The target is a hotdog fold thioesterase from an Actinomycetes bacterium.

Target sequence: MSDEIKKTPRQEDGSFQLDPGHALAAFEWDVIDVEGADWAMEMEVTPKVINSSGALQGGLLATLIDMVAGTALLRGENAYKQTATSEMHVSYLEGARVGPVRALATIVRRGGRSAVVRVDVYDHGADDLHVATSMLTFAARR

Starting minibinder: GEEEELEELYREVEADPEVRERLRPIGQYLKQRYGLDPADPAQREFFVAVMRAFLARVRARQAARQ

The two are predicted to dock like this:
């Protein structure tokens, strides 16, 4: 890992800007089609994204969950113009050790100013082991 | 250069409805959640790299169906 990746430099206006190349470049993401899901994404389990026990790091799994849910609300003719996650509840059921890890979004409710999305996550390489279940609420604007 | 790479990415994304529908929400999400805005020259190269990774995977699945 490059030494220059370990610290985000302060911008001239006093703000910090993370180097998304470090975190997001470690993710090998893909949009997939899964029957029964409104939207789905997968990511590979690689040495760059595992914890010390060999499972996909739980925070990165939550990142995948947020991405699939958020992008589900931003697509199609009923897309919101903007969304912001207001709550995320994740139950981690099993370690995801093989991959690809598949996150399946079901839009539970499209409100005028809010949305609810359920995301279930499976380790496809481990016989579709159910590794997480989650529910997200969004503040949303049309 | 990086400006030409961004323009090429947009042409490829906009030319195919399946690619457009899948990748536009991803681009919006990256901007909204991570501040990864391709209008900012400091972010452009990385935005293009992430979006091209998604594009490559959509193209691979399209090829597998043909």
């Amino acid at each position: 890992m490059s030494d220059e990746i370990k610290k985000t430099p302060r911008q001239e206006d006093g703000s910090f800007q993370l180097d998304p190349g470090h975190a997001l470049a470690a993710f090998e993401w893909d949009v997939i089609d899964v029957e029964g899901a409104d939207w789905a994404m997968e990511m590979e389990v690689t040495p760059k994204v595992i914890n010390s026990s060999g499972a996909l790091q739980g925070g990165l799994l939550a990142t995948l969950i947020d991405m699939v849910a958020g992008t589900a609300l931003l697509r199609g003719e009923n897309a919101y113009k903007q969304t912001a996650t207001s709550e995320m509840h994740v139950s981690y059921l099993e370690g995801a050790r093989v991959g690809p890890v598949r996150a399946l979004a079901t839009i539970v409710r499209r409100g005028g100013r809010s949305a609810v999305v359920r995301v279930d996550v499976y380790d496809h390489g481990a016989d579709d082991l159910h590794v997480a279940t989650s529910m997200l609420t969004f503040a949303a604007r049309r | 250069g990086e400006e030409e790479e961004l323009e090429e990415l947009y042409r490829e994304v906009e030319a195919d409805p399946e690619v457009r529908e899948r990748l536009r929400p991803i681009g919006q999400y990256l901007k909204q959640r991570y501040g990864l805005d391709p209008a900012d020259p400091a972010q452009r190269e990385f935005f293009v790299a992430v979006m091209r990774a998604f594009l490559a995977r959509v193209r691979a699945r399209q090829a597998a169906r043909q």

All structures and binding effects here are computed, and would need experiments to confirm them.

## Mutant 1

Does Tyr29Arg/Val58Ile/Arg65Asn push the binder's affinity up or down?

Prediction: Neither, it seems. On the binder's second helix, Tyr29 hydrogen-bonds to target Asp66 and rests against Met67, Thr71 and Leu74. Arginine keeps those neighbours and forms a salt bridge with Asp66, so it may be a fair substitute. The other mutations make no lasting contact. The starting design remains the reference.

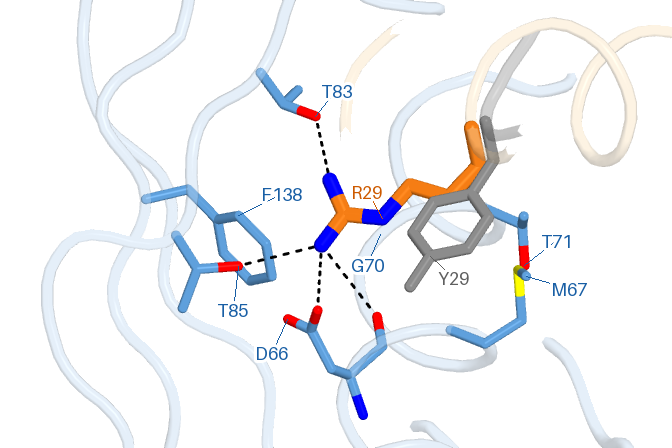
Tyr29Arg near target Asp66, Met67 and Thr71, with the old side chain gray, the new one orange and target residues blue. The close-ups each come from a single predicted structure, whose polar contacts are dashed; the description keeps to bonds found in a majority of the models.

## Mutant 2

Is Arg22Glu/Pro25Asp/Gln32Asn better, worse or the same for binding?

Prediction: Far worse, and the binder cannot be reliably placed. In the reference, Arg22 pairs with target Asp33, Pro25 nestles against Thr71, Leu74 and Arg75, and Gln32 hydrogen-bonds to the Lys81 backbone. Glutamate could repel Asp33, but any of the mutations may contribute.

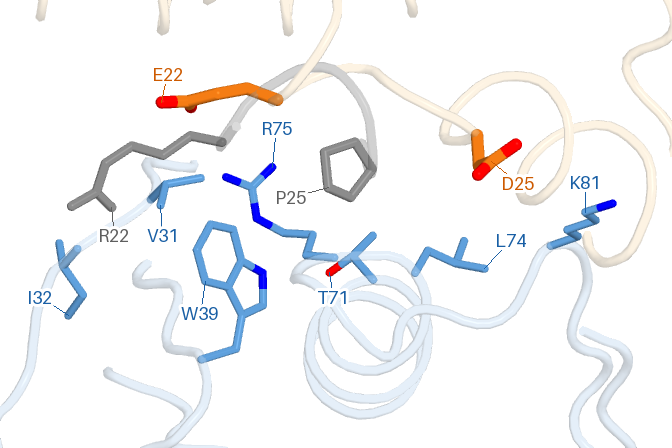
Arg22Glu and Pro25Asp with target Val31, Trp39, Thr71, Leu74 and Arg75.

## Mutant 3

How does Arg61Leu compare with the reference?

Prediction: It probably underperforms, and its placement is uncertain. From the binder's third helix, Arg61 forms salt bridges with target Asp30 and Glu42. Uncharged leucine cannot pair with these acids, which likely explains the loss.

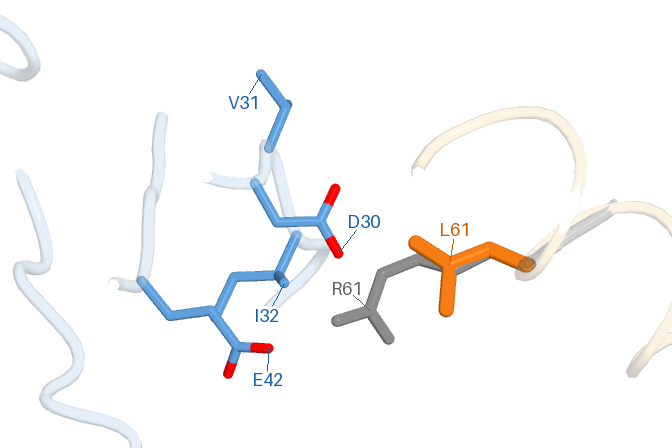
Arg61Leu, overlaid on the earlier design's pose, beside target Asp30, Ile32 and Glu42.

## Mutant 4

Should we expect Arg22Lys to boost binding?

Prediction: Yes, a boost is likely. Like arginine, lysine lays its chain against target Val31 and Trp39 and offers a positive tip to Asp33. These unchanged contacts do not explain the gain. This mutant becomes the reference.

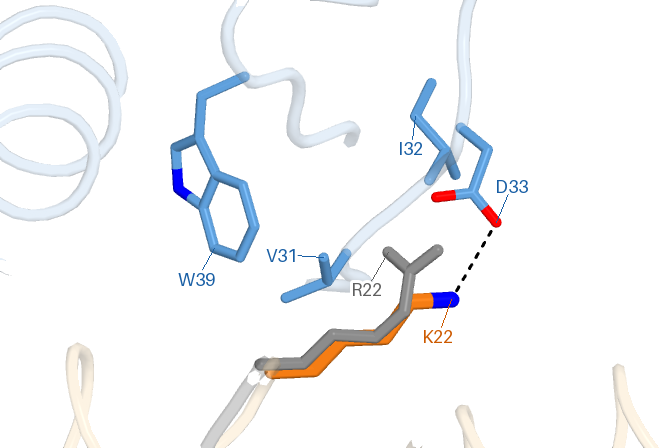
Arg22Lys beside target Val31, Asp33 and Trp39.

## Mutant 5

Which way does Phe46Ala move affinity?

Prediction: Up. On the third helix, Phe46 touches the target's loop at His22, while alanine touches Leu18 as well. Elsewhere, binder Ile26 gains contact with target Met41 and Thr71, so removing the bulky ring may let the binder settle more snugly. The mutation is carried forward.

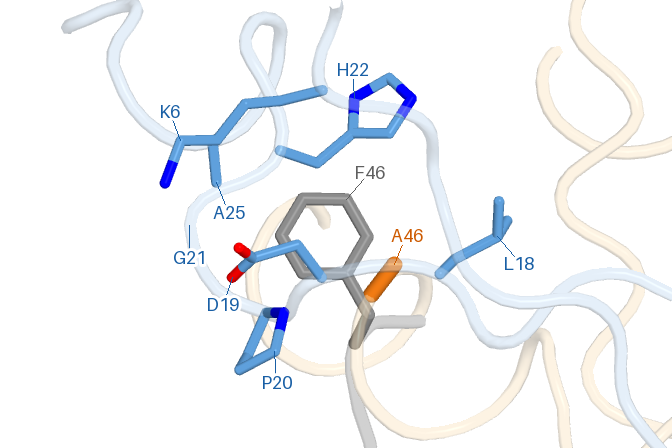
Phe46Ala beside target Leu18 and His22.

## Mutant 6

Is Gln28Val a better binder than the reference, a worse one or the same?

Prediction: About the same. Valine keeps glutamine's contact with target Leu74 but cannot hydrogen-bond to the Lys81 backbone, suggesting that this bond is dispensable. The reference stays.

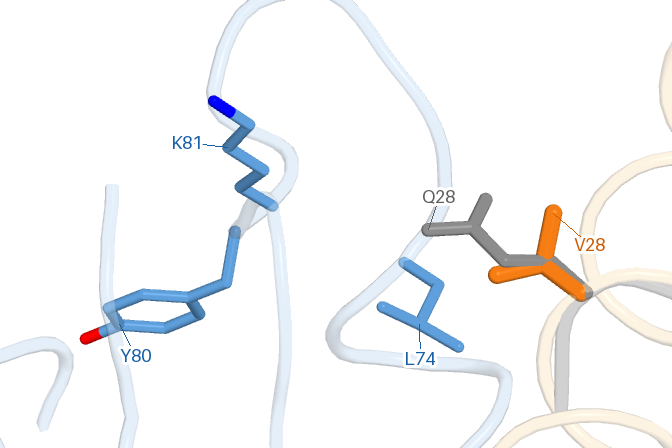
Gln28Val near target Leu74, Tyr80 and Lys81.

## Mutant 7

How does Pro25Ile measure up?

Prediction: It probably falls far short of the reference. Isoleucine still meets target Thr71 and Arg75 but exchanges Leu74 for Trp39, and binder Lys22 switches from target Asp33 to Asp30. Proline's compact ring, or the way it shapes the helix, may be needed to seat this region.

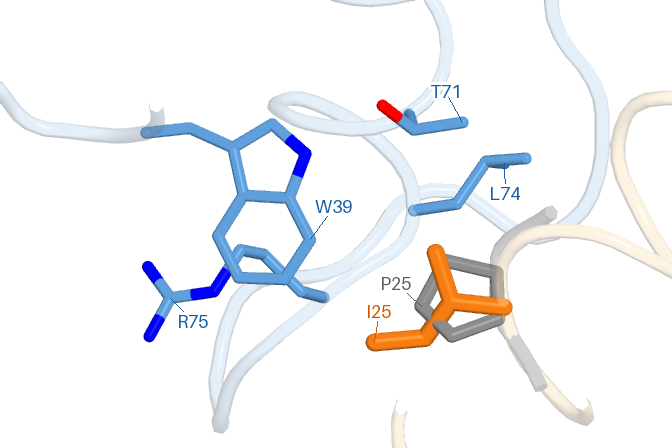
Pro25Ile among target Trp39, Thr71, Leu74 and Arg75.

## Mutant 8

Is Leu30Ala likely to strengthen binding?

Prediction: No, expect little change. Leucine only grazes target Leu24 and Met67, and alanine still brushes Leu24, so there seems little to lose. Leu30 is retained.

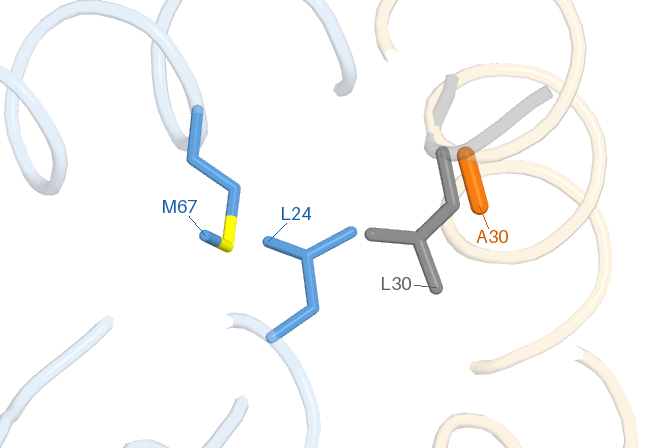
Leu30Ala near target Leu24 and Met67.

## Mutant 9

Does Gln32Glu/Tyr34Leu/Arg57Leu raise or lower affinity?

Prediction: It lowers it sharply, leaving no trustworthy binding arrangement. In the reference, Gln32 hydrogen-bonds to the target backbone at Lys81 and Thr83, Tyr34 bonds to Asp66, and Arg57 pairs with Glu42 and Glu44. The replacements are poorly equipped for these roles, though their individual effects cannot be separated.

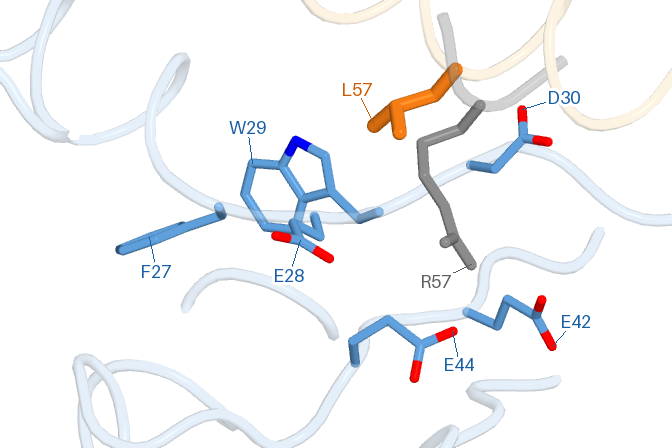
Arg57Leu near target Glu28, Asp30, Glu42 and Glu44.

## Mutant 10

Is Lys22Asn better, worse or the same?

Prediction: Worse. Asparagine still touches target Val31 but loses the salt bridge to Asp33, and binder Ile26 slips away from target Met41 and Thr71. Position 22 appears to want a long, positive side chain.

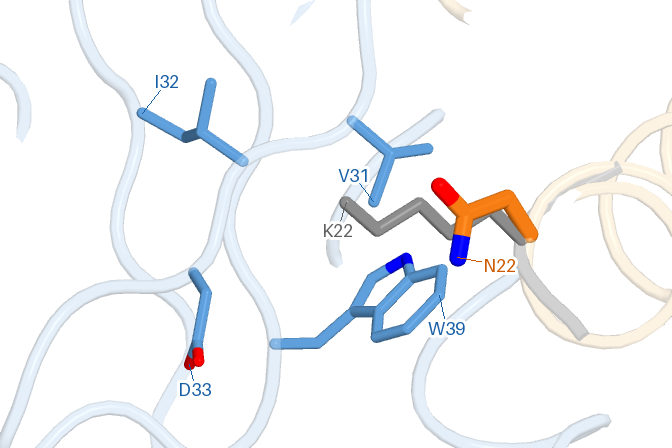
Lys22Asn beside target Val31 and Asp33.

## Mutant 11

How does Lys22Ile/Ala42Gly/Arg61Gln fare against the reference?

Prediction: It probably does far worse. Ile22 loses the salt bridge to target Asp33, and Gln61 loses those to Asp30 and Glu42, despite bonding to the Val31 backbone. Gly42 keeps alanine's backbone bond to target Leu18. The missing charges are plausible causes, in line with the single mutants at binder positions 22 and 61.

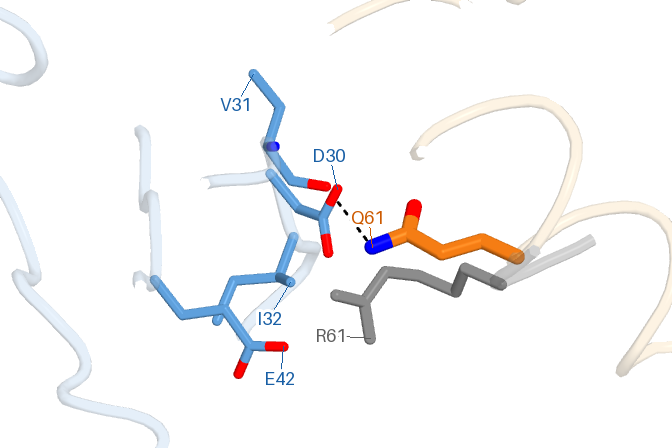
Arg61Gln with target Asp30, Val31 and Glu42.

## Mutant 12

Should we expect tighter binding from Pro25Arg?

Prediction: No, expect a steep decline, with no dependable docking position. A long, positive side chain may be hard to fit where proline meets target Thr71, Leu74 and the likewise positive Arg75.

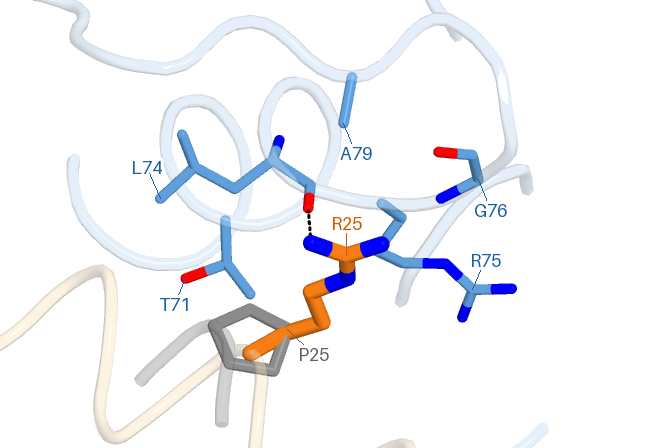
Pro25Arg beside target Thr71, Leu74 and Arg75.

## Mutant 13

Does Ala49Thr send affinity up or down?

Prediction: Neither direction, it seems. Alanine skims target Pro20 and Ala25, and the larger threonine makes firmer contact with Pro20, apparently to little effect. The reference is unchanged.

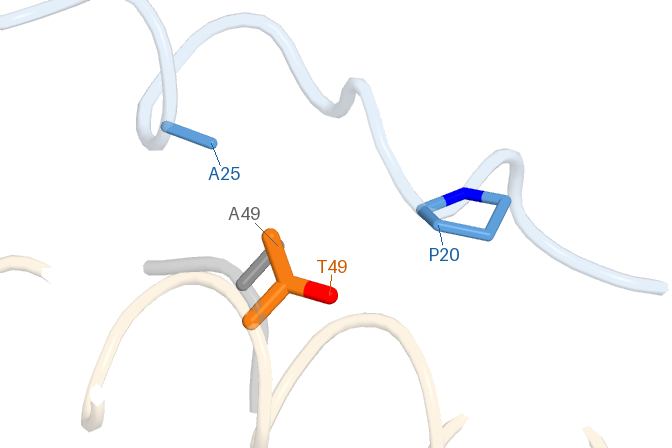
Ala49Thr near target Pro20 and Ala25.

## Mutant 14

Does Pro25Leu/Leu30Met/Arg57Glu bind better, worse or the same?

Prediction: Far worse, and the binder shifts on the target. Leu25 trades target Thr71 for Trp39, while Met30 leans more fully on Leu24 and Met67. Glu57 gives up arginine's salt bridges and puts negative charge near target Glu28 and Glu44. Both that repulsion and the loss of proline could contribute.

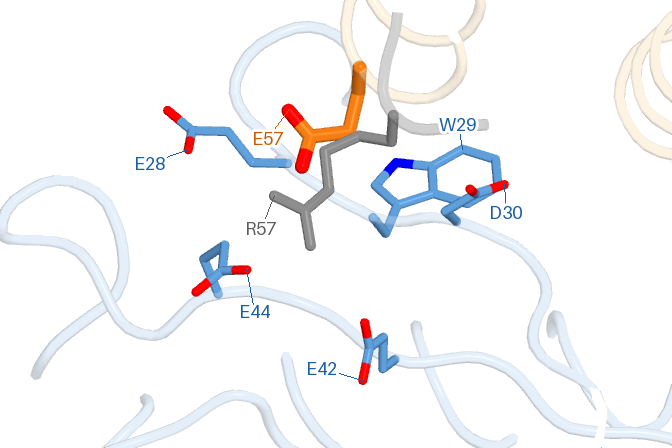
Arg57Glu near target Glu28, Trp29 and Glu44.

## Mutant 15

How does Glu2Gln/Tyr34Phe/Gln43Lys compare?

Prediction: It probably outperforms the reference. Phe34 keeps its ring against target Leu24 but loses tyrosine's hydrogen bond to Asp66 and its contact with Met67. Lys43 leaves target Leu18, and position 2 has no stable contact before or after. Elsewhere, binder Phe54 gains target Val31 and Tyr29 bonds to the Met67 backbone. No single mutation can take the credit, and all three are kept.

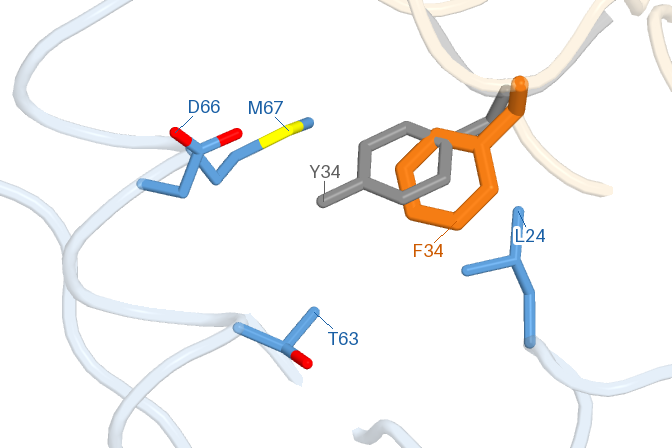
Tyr34Phe with target Leu24, Asp66 and Met67.

## Mutant 16

Should Glu5Asp/Arg61Tyr improve binding?

Prediction: No, expect a large decline. On the first helix, the shorter Asp5 loses contact with target Phe16. Tyr61 hydrogen-bonds to target Asp33 in place of arginine's salt bridges with Asp30 and Glu42. The lost charge is again a suspect, though Asp5 may share the blame.

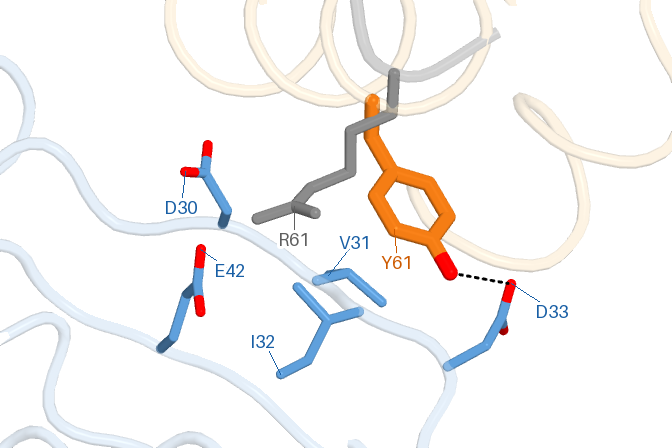
Arg61Tyr near target Asp30, Asp33 and Glu42.

## Mutant 17

Does Arg33Ser/Val58Ile push affinity up or down?

Prediction: Up. Ser33 abandons arginine's salt bridge with target Asp66 and makes no lasting contact, while Ile58, like valine, just brushes Asp30. The contacts do not account for the improvement, but that salt bridge appears expendable. Both mutations join the reference.

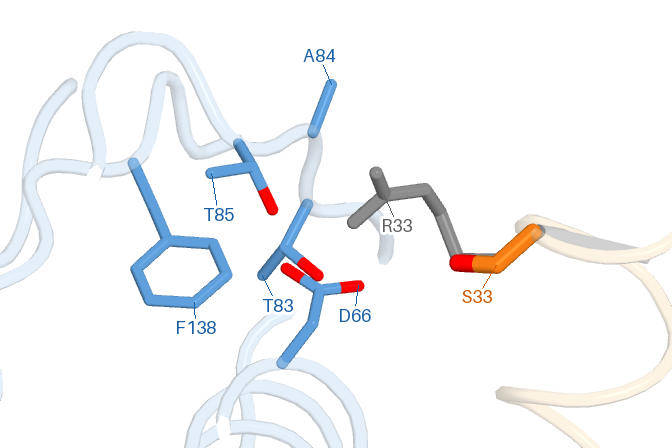
Arg33Ser near target Asp66, Thr83 and Thr85.

## Mutant 18

Is Phe34Ser better, worse or the same as the reference?

Prediction: Far worse. Small, polar serine hardly reaches target Leu24, where the phenylalanine ring rests, and binder Val50 loses target Leu18. Bulky hydrophobic contact seems important here, so Phe34 stays.

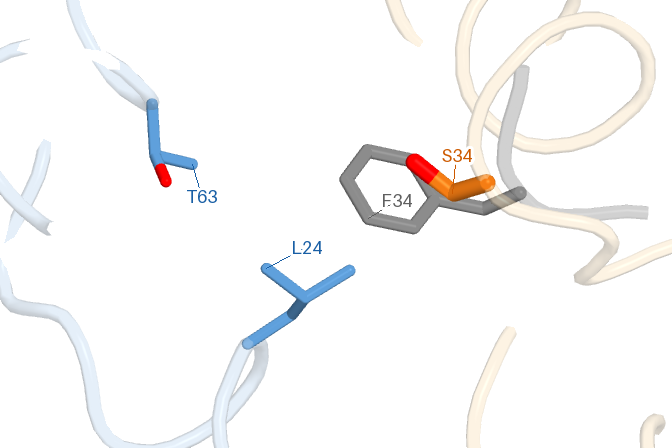
Phe34Ser beside target Leu24 and Thr63.

## The resulting design

The best design is mutant 17, which carries Glu2Gln/Arg22Lys/Arg33Ser/Tyr34Phe/Gln43Lys/Phe46Ala/Val58Ile. It is predicted to bind far better than the start, with a confidently modelled interface.

Final sequence: GQEEELEELYREVEADPEVREKLRPIGQYLKQSFGLDPADPAKREAFVAVMRAFLARIRARQAARQ

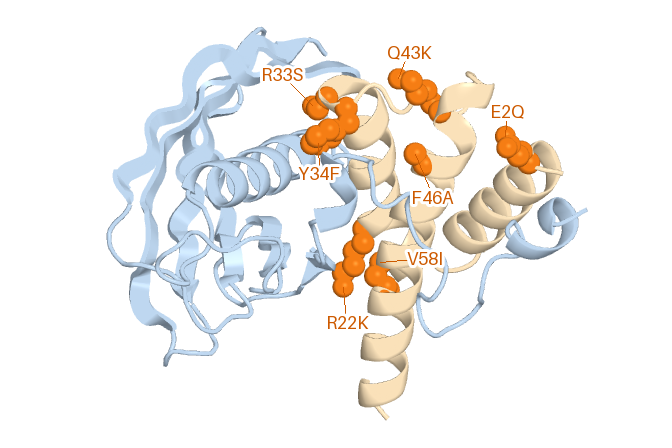
The final complex, with the target pale blue, the binder pale orange and side chains that differ from the start as orange spheres.

## What this target wants

The predictions favor a hydrophobic centre flanked by well-placed positive charges. Binder Ile26 and Phe54, neither of them mutated here, cover target Val31, Met41 and Met67. Tyr29 adds a hydrogen bond to target Asp66, and arginine may serve there too. Proline is preferred at binder position 25, against target Thr71, Leu74 and Arg75, where every mutant with a replacement fares far worse. Position 34 seems to need a large ring against target Leu24, though not a hydroxyl, while alanine beats phenylalanine at position 46.

For the target's acidic residues, the predictions favor Lys22 opposite Asp33 and Arg61 opposite Asp30 and Glu42. Arg57, near target Glu28 and Asp30, also looks worth keeping, although it is only changed alongside other mutations. Binder positions 28, 30 and 49 tolerate the swaps tried, and position 33 can do without its salt bridge.

The changes to avoid, by these predictions, are replacing Pro25, putting a small polar residue at position 34, and removing or reversing the positive charge at positions 22, 61 and probably 57.